Designing a minibinder for the carrier domain of AFT9-1

The surface covered by this minibinder lies on the carrier domain of AFT9-1, a highly reducing polyketide synthase from Alternaria alternata. It is a patch of helices and connecting loops, where isoleucine, leucine, methionine and aromatic side chains mingle with polar and charged ones. Every structure and binding effect described here was computed, and none was measured.

The target sequence: TRDFEKISQLMALWIGEKVANLVAADASEVDLGSSIADFYVDSLIIIELRNWINRELQASIFIPETMESQNLLSLGAKVASRS

The starting binder, 87 residues long: SSARVKARAERLLERLRRLQARFESSGARDAELLRRLRDALEFVEWLASLNPEEFARKFPKLRGPEAQYEELVTLIERPFEAIEAAQ

Modelled complex:
Amino acid sequence: TRDFEKISQLMALWIGEKVANLVAADASEVDLGSSIADFYVDSLIIIELRNWINRELQASIFIPETMESQNLLSLGAKVASRS
Amino acid sequence: SSARVKARAERLLERLRRLQARFESSGARDAELLRRLRDALEFVEWLASLNPEEFARKFPKLRGPEAQYEELVTLIERPFEAIEAAQ
């Protein structure tokens, strides 16, 4: 629905902002078509991002789902569906 | 190559599982260390589910699985060794 699509986009934006801040990139330039793997993440950043999603976005998500989502928008949709 | 990386991943998983069991049996009250062990296990299990060629293709910006395995074991073992030394 339109509401779910709006929530998915909001989640994608928040996740994109979080990962950009974790890697010290410019959050204003985040592209929702990018994936998490397009950032220079390491094991610690990946674990921190997943834990932040669980804690702050109230969504039960796992590391494979975080890393293997096609892009931030699809990850945001998964998070929205579980929030 | 692939077989060598997979065998090392399997040994790392066993090592992390043994650390978790030792931590739990020691009467550990450090919830943060337990969370770190669970997170490390999840990450290593994910890496082990991918073969090295698939990993290199899909995640070209990540360091290879062997480097990731060693880093995670080191980060977990140090705090556990400190707890044992204090007992």

At the start, the binder's second helix presented D39, E42, F43 and W46 to a region that included target I47, R50, I63 and M67. A binder loop carrying F59, K61 and L62 lay against target A37, D38, Y40 and V41. From the fourth helix, Q68, L72 and L75 met target S43 and L44.

The designs below form a ranked series of variants, with edits chosen by a script. Each was made from, and compared with, the best design up to that point, called the working design. Residues belong to the binder unless marked as the target's.

1. F59N was predicted to bind far more weakly than the starting design. From its loop, F59 had rested against target A37 and M67, both nonpolar. With asparagine there, the binder could not be placed reliably on the target. A small polar amide was probably a poor substitute for a broad hydrophobic ring, and the start remained the working design.

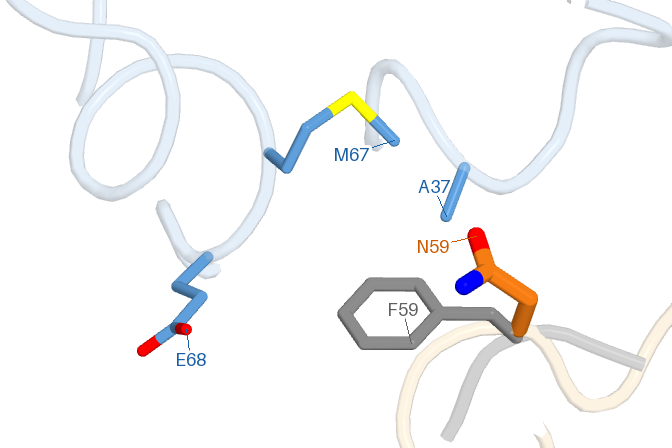
F59N laid onto the earlier design's pose, with the old side chain in gray, the new one in orange, and target A37, M67 and E68 in blue. Dashes in these pictures mark polar contacts in a single prediction; some don't hold up in repeat predictions, and the text doesn't count them.

2. D39I+F59W also gave far weaker predicted binding and was set aside. D39, in the second helix, had touched target I47, formed a salt bridge with target R50 and hydrogen-bonded to target N51. Isoleucine can make neither polar interaction, while tryptophan may have been too bulky beside target A37 and M67. No dependable model of the complex emerged, and the effects of the two edits could not be separated.

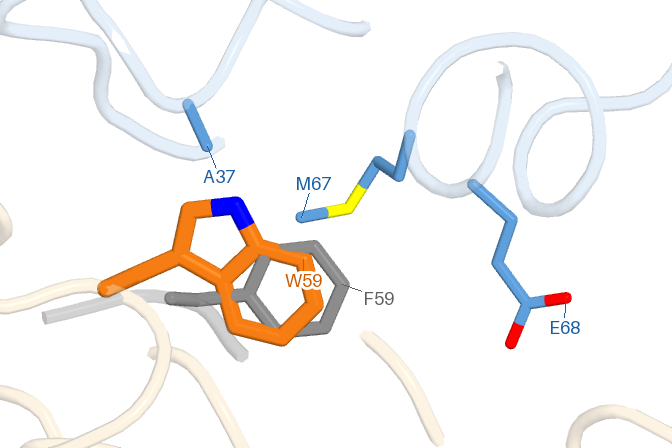
The F59W edit, shown with target A37, M67 and E68.

3. With F43D, the binder was predicted to bind far more tightly. The phenylalanine, in the second helix, had lain against target S43, I46, I47 and I63. The binder now shifted its pose, and aspartate formed a salt bridge with target R50 and a hydrogen bond to the backbone of target I63, a residue it still touched. D39 traded its former partners for target F62, W46 lay closer against target E68, and K58 gained a salt bridge to that same glutamate. A short carboxylate probably suited this spot because it could satisfy a positive charge and a backbone amide together. This became the working design.

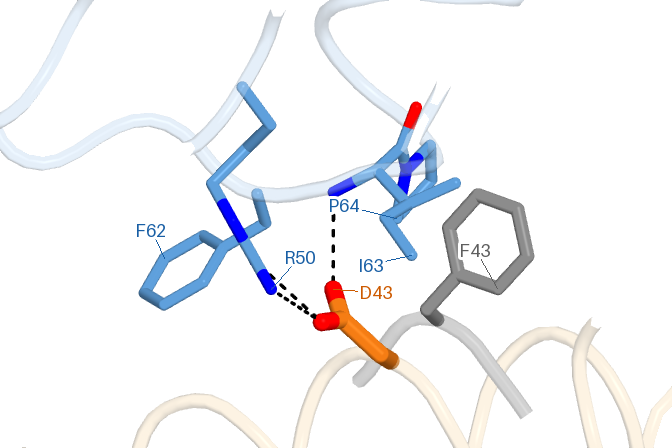
F43D with the old binder laid onto the new pose, beside target R50, F62, I63 and P64.

4. D43F+K61P was predicted to bind far more weakly than the new working design and was dropped. Restoring phenylalanine removed the carboxylate that had linked target R50 and I63. In the loop, proline replaced a lysine that had touched target Y40 and formed a salt bridge with target D38. The binder's placement became uncertain. Since the starting design had found a pose with F43, proline probably added harm of its own, perhaps by removing the charge or constraining the loop.

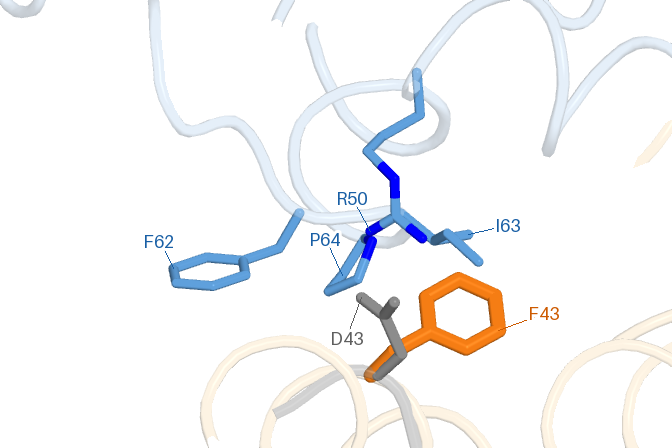
D43F laid onto the earlier design's pose, with target R50, F62, I63 and P64.

5. For W46H+L72S, the prediction was again far weaker binding, so neither edit was kept. W46 had stretched across target I63, P64, M67 and E68, hydrogen-bonding to the last, while L72 in the fourth helix had covered target S43, I46 and I47. Both replacements were smaller and more polar. Lost hydrophobic coverage is a plausible cause, but there was no trustworthy pose to inspect and no way to apportion the loss.

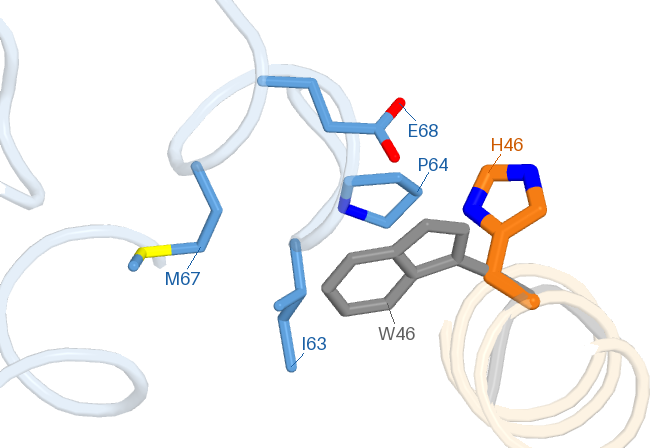
W46H laid onto the earlier design's pose, with target I63, P64, M67 and E68.

6. I76N, in the fourth helix, was predicted to bind far more weakly and was not carried forward. Isoleucine had sat against target I63, whereas asparagine only grazed target I47. Contacts also disappeared between D39 and target F62, W46 and target E68, and L72 and target I46. These scattered losses suggest that a hydrophobic residue here helped to seat both helices, beyond any contact it made itself.

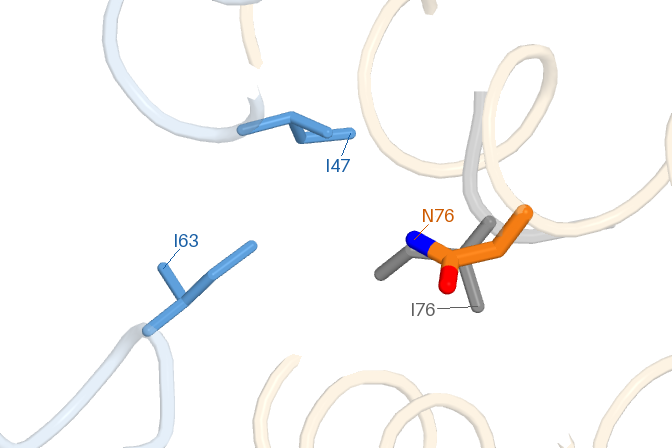
I76N, shown with target I47 and I63.

7. D43M led to far weaker predicted binding, and aspartate stayed. Methionine is flexible and hydrophobic, but it cannot form the salt bridge with target R50 and is a poor hydrogen-bond partner for the backbone of target I63. The complex had no reliable arrangement. Together with the phenylalanine result, this suggested that polar pairing mattered more here than nonpolar bulk.

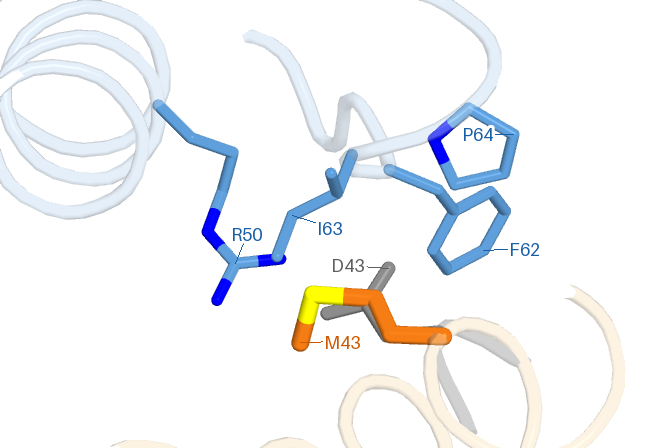
D43M laid onto the earlier design's pose, with target R50, F62, I63 and P64.

8. L62I left predicted binding about the same, and the working design kept its leucine. That loop residue had touched target V41 and M67, while isoleucine reached only the valine. The contact between I76 and target I63 also lapsed. Neither loss carried an evident cost, which supports the idea that I76N had disturbed more than a single contact.

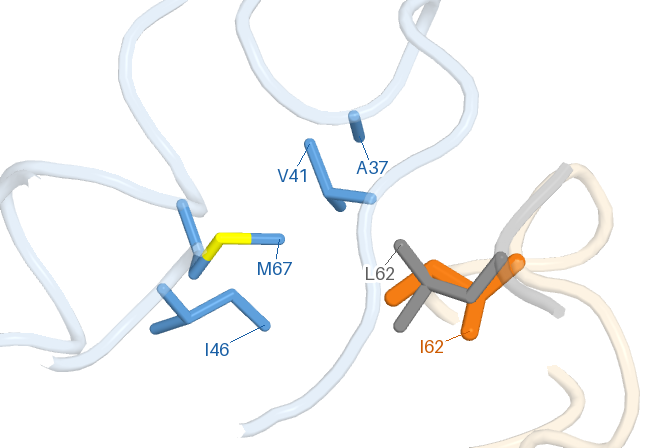
L62I, shown with target A37, V41, I46 and M67.

9. E42H was predicted to bind more tightly. In the working design, this second-helix glutamate had leaned against target F62, and histidine did the same, so the contacts alone did not explain the gain. A mostly neutral ring may be a better neighbor for phenylalanine than a carboxylate is. The working design now carried F43D+E42H.

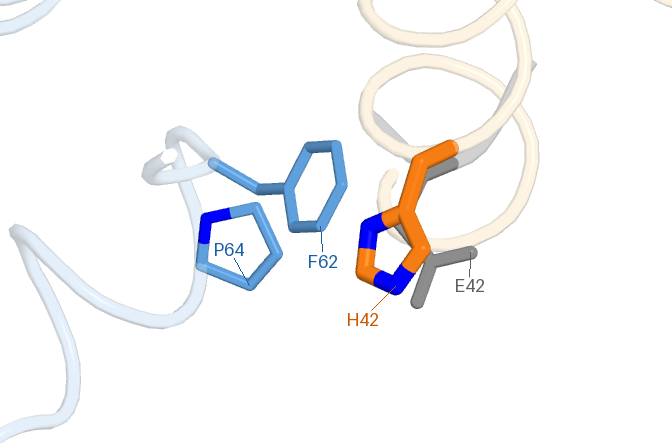
E42H, shown with target F62 and P64.

10. The loop edits L62H+R63K were predicted to make binding far weaker and were discarded. Histidine met target A37 and M67 in place of leucine's partner, target V41. R63 had hydrogen-bonded to the backbone of target Y40, but lysine found no lasting contact. Farther away, W46 lost its hold on target I63 and E68. New contacts from F55, E71 and L72 apparently did not compensate, though either edit could have driven the loss.

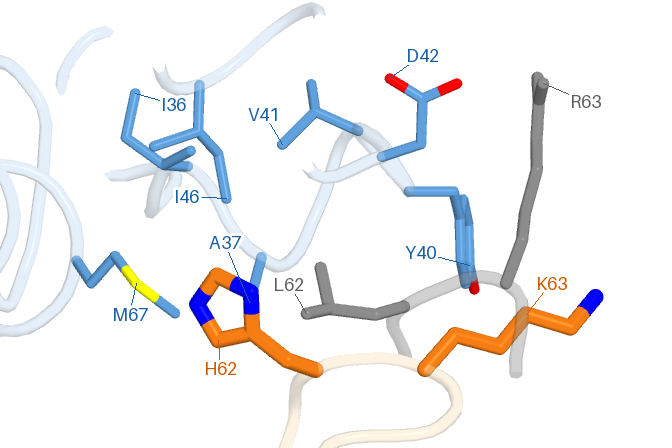
L62H+R63K, shown with target I36, A37, Y40, V41, D42, I46 and M67.

11. D43E+W46F was predicted to bind far more weakly, leaving the working design unchanged. Glutamate preserved the salt bridge with target R50 and the hydrogen bond to the backbone of target I63. Phenylalanine, however, touched only target F62, abandoning the tryptophan's whole patch and its hydrogen bond to target E68. The salt bridges from K58 to target E68 and from K61 to target D38 vanished too. The contacts cast suspicion on W46F, but the longer acid at position 43 could also have displaced the binder.

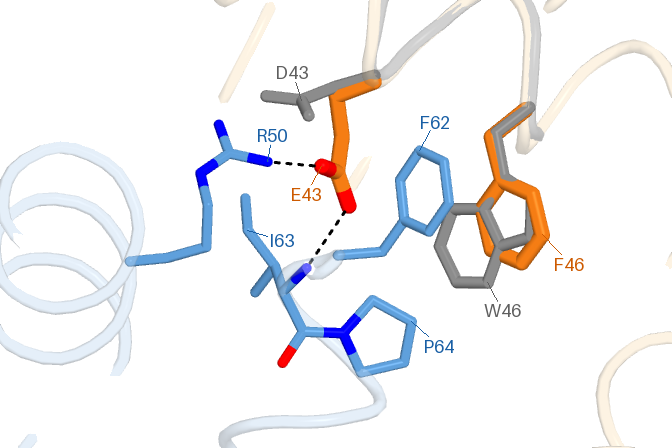
D43E+W46F with the old binder laid onto the new pose, beside target R50, F62, I63 and P64.

12. A28Q made no appreciable difference to predicted binding and was not kept. Neither alanine nor glutamine at this loop position made a persistent contact with the target, so the added amide presumably had nothing there to pair with.

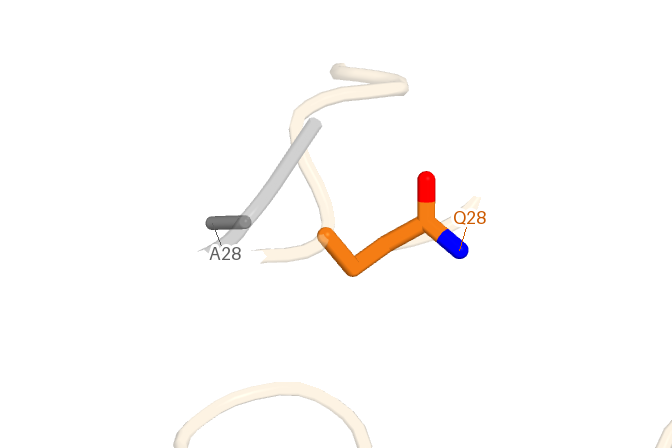
A28Q, with no target residue near enough to be drawn.

13. With S25R, the binder was predicted to bind about as tightly as before, and serine stayed. This first-helix position lay away from the interface. Even the long, positively charged arginine found no regular partner on the target.

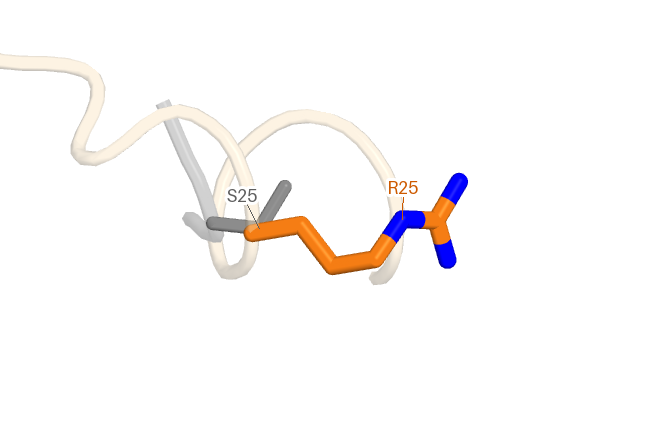
S25R, with no target residue within drawing range.

14. F59I was predicted to bind far more weakly, so phenylalanine was retained. Its ring had spanned target M67 and E68, while isoleucine reached only the methionine. Along the same loop, K61 exchanged its salt bridge with target D38 for a hydrogen bond to that residue's backbone, and L62 lost target V41. Hydrophobic character alone seemed insufficient at position 59, where the flat ring may also have helped to position the loop.

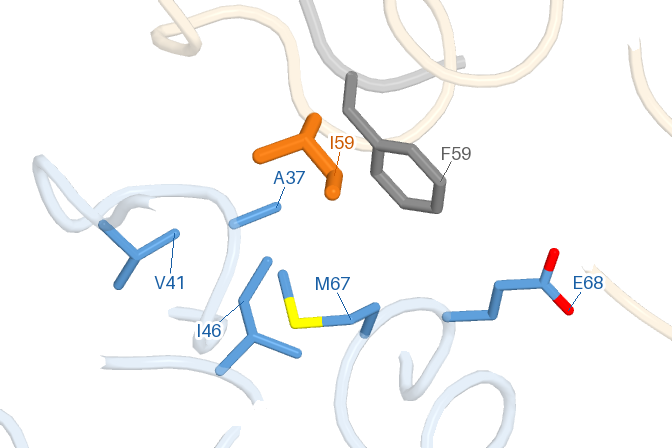
F59I, shown with target A37, V41, I46, M67 and E68.

15. D39Q+L62M gave tighter predicted binding, and both edits entered the working design. D39 had touched only target F62. Glutamine kept that contact, lay against target R50 and hydrogen-bonded to target N54. In the loop, methionine met target D42 and M67 where leucine had met target V41, and F55 in the third helix also reached target M67. Longer side chains may have helped at both sites, but neither edit was tried alone.

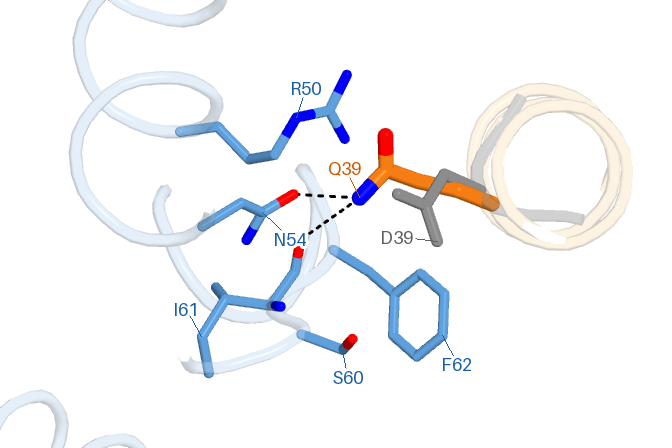
D39Q, shown with target R50, N54, S60, I61 and F62.

16. Q68A+L72F, both in the fourth helix, left predicted binding essentially unchanged and was not adopted. Alanine gave up glutamine's contact with target D42 and its side-chain hydrogen bonds to target S43, though the bond from the binder's backbone survived. Phenylalanine kept leucine's contacts with target S43 and I47 and added target I46 and I63. Elsewhere, R63 gained contacts with target Y40 and V41, while K61 lost target Y40 and E71 lost target S43. Gains and losses may have cancelled, or both edits may have mattered little.

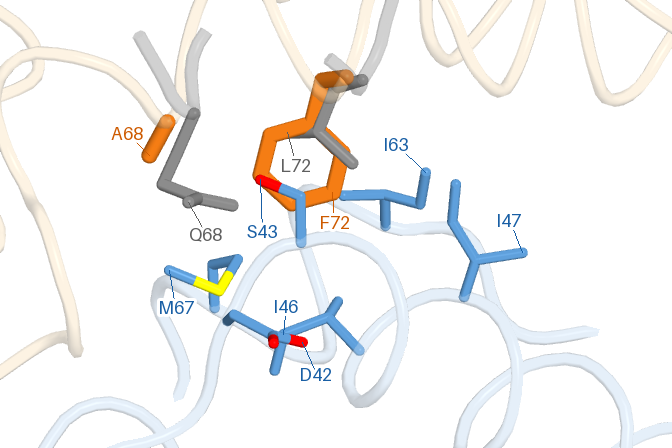
Q68A+L72F, shown with target D42, S43, I46, I47, I63 and M67.

17. Q39R was predicted to bind about as tightly as the working design, which kept its glutamine. Arginine preserved the hydrogen bond to target N54 and the contact with target F62 but no longer touched target R50, while K61 settled against target D38. The position seemed to accept either long polar side chain, perhaps because both could reach the target's asparagine.

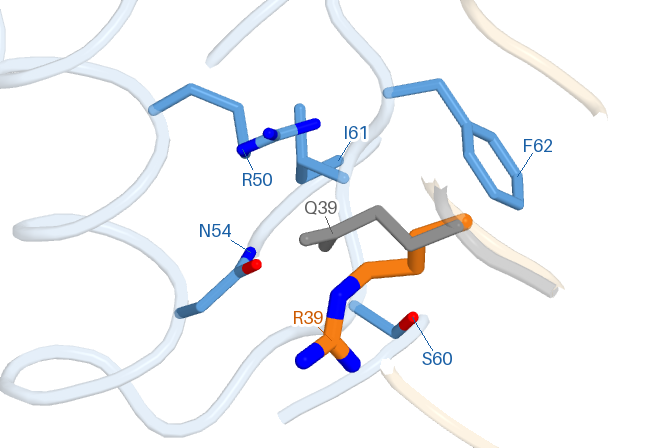
Q39R, shown with target R50, N54, S60, I61 and F62.

The best of the series was design 15, carrying D39Q+E42H+F43D+L62M. It was predicted to bind far more tightly than the start, and its interface was modelled with confidence.

Its sequence: SSARVKARAERLLERLRRLQARFESSGARDAELLRRLRQALHDVEWLASLNPEEFARKFPKMRGPEAQYEELVTLIERPFEAIEAAQ

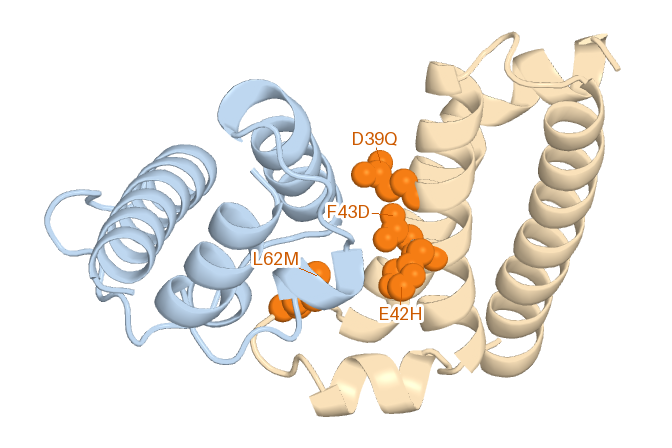
The whole final complex, with the target in pale blue, the binder in pale orange, and the side chains that differ from the start as orange spheres.

Against this target, the predictions most clearly favor aspartate at binder position 43, pairing with target R50 and the backbone of target I63. Beside it, they favor histidine over glutamate at 42, against target F62, and accept glutamine or arginine at 39, within reach of target N54. They also favor nonpolar coverage around this polar center, with phenylalanine at 59 on target M67 and isoleucine at 76 near target I63.

Evidence from paired edits is less direct, but it supports tryptophan at 46 across target I63, P64, M67 and E68, and a large hydrophobic residue at 72 over target S43 and I47. Position 62 accommodated leucine, isoleucine or methionine, with methionine in the best design, where lysines at 58 and 61 also paired with target E68 and D38. The edits at 25 and 28, away from the interface, offered no predicted gain.

The predictions argue against phenylalanine or methionine at 43, asparagine or isoleucine at 59, and asparagine at 76. More tentatively, they disfavor smaller rings at 46, serine at 72, proline at 61, and histidine at 62 combined with lysine at 63.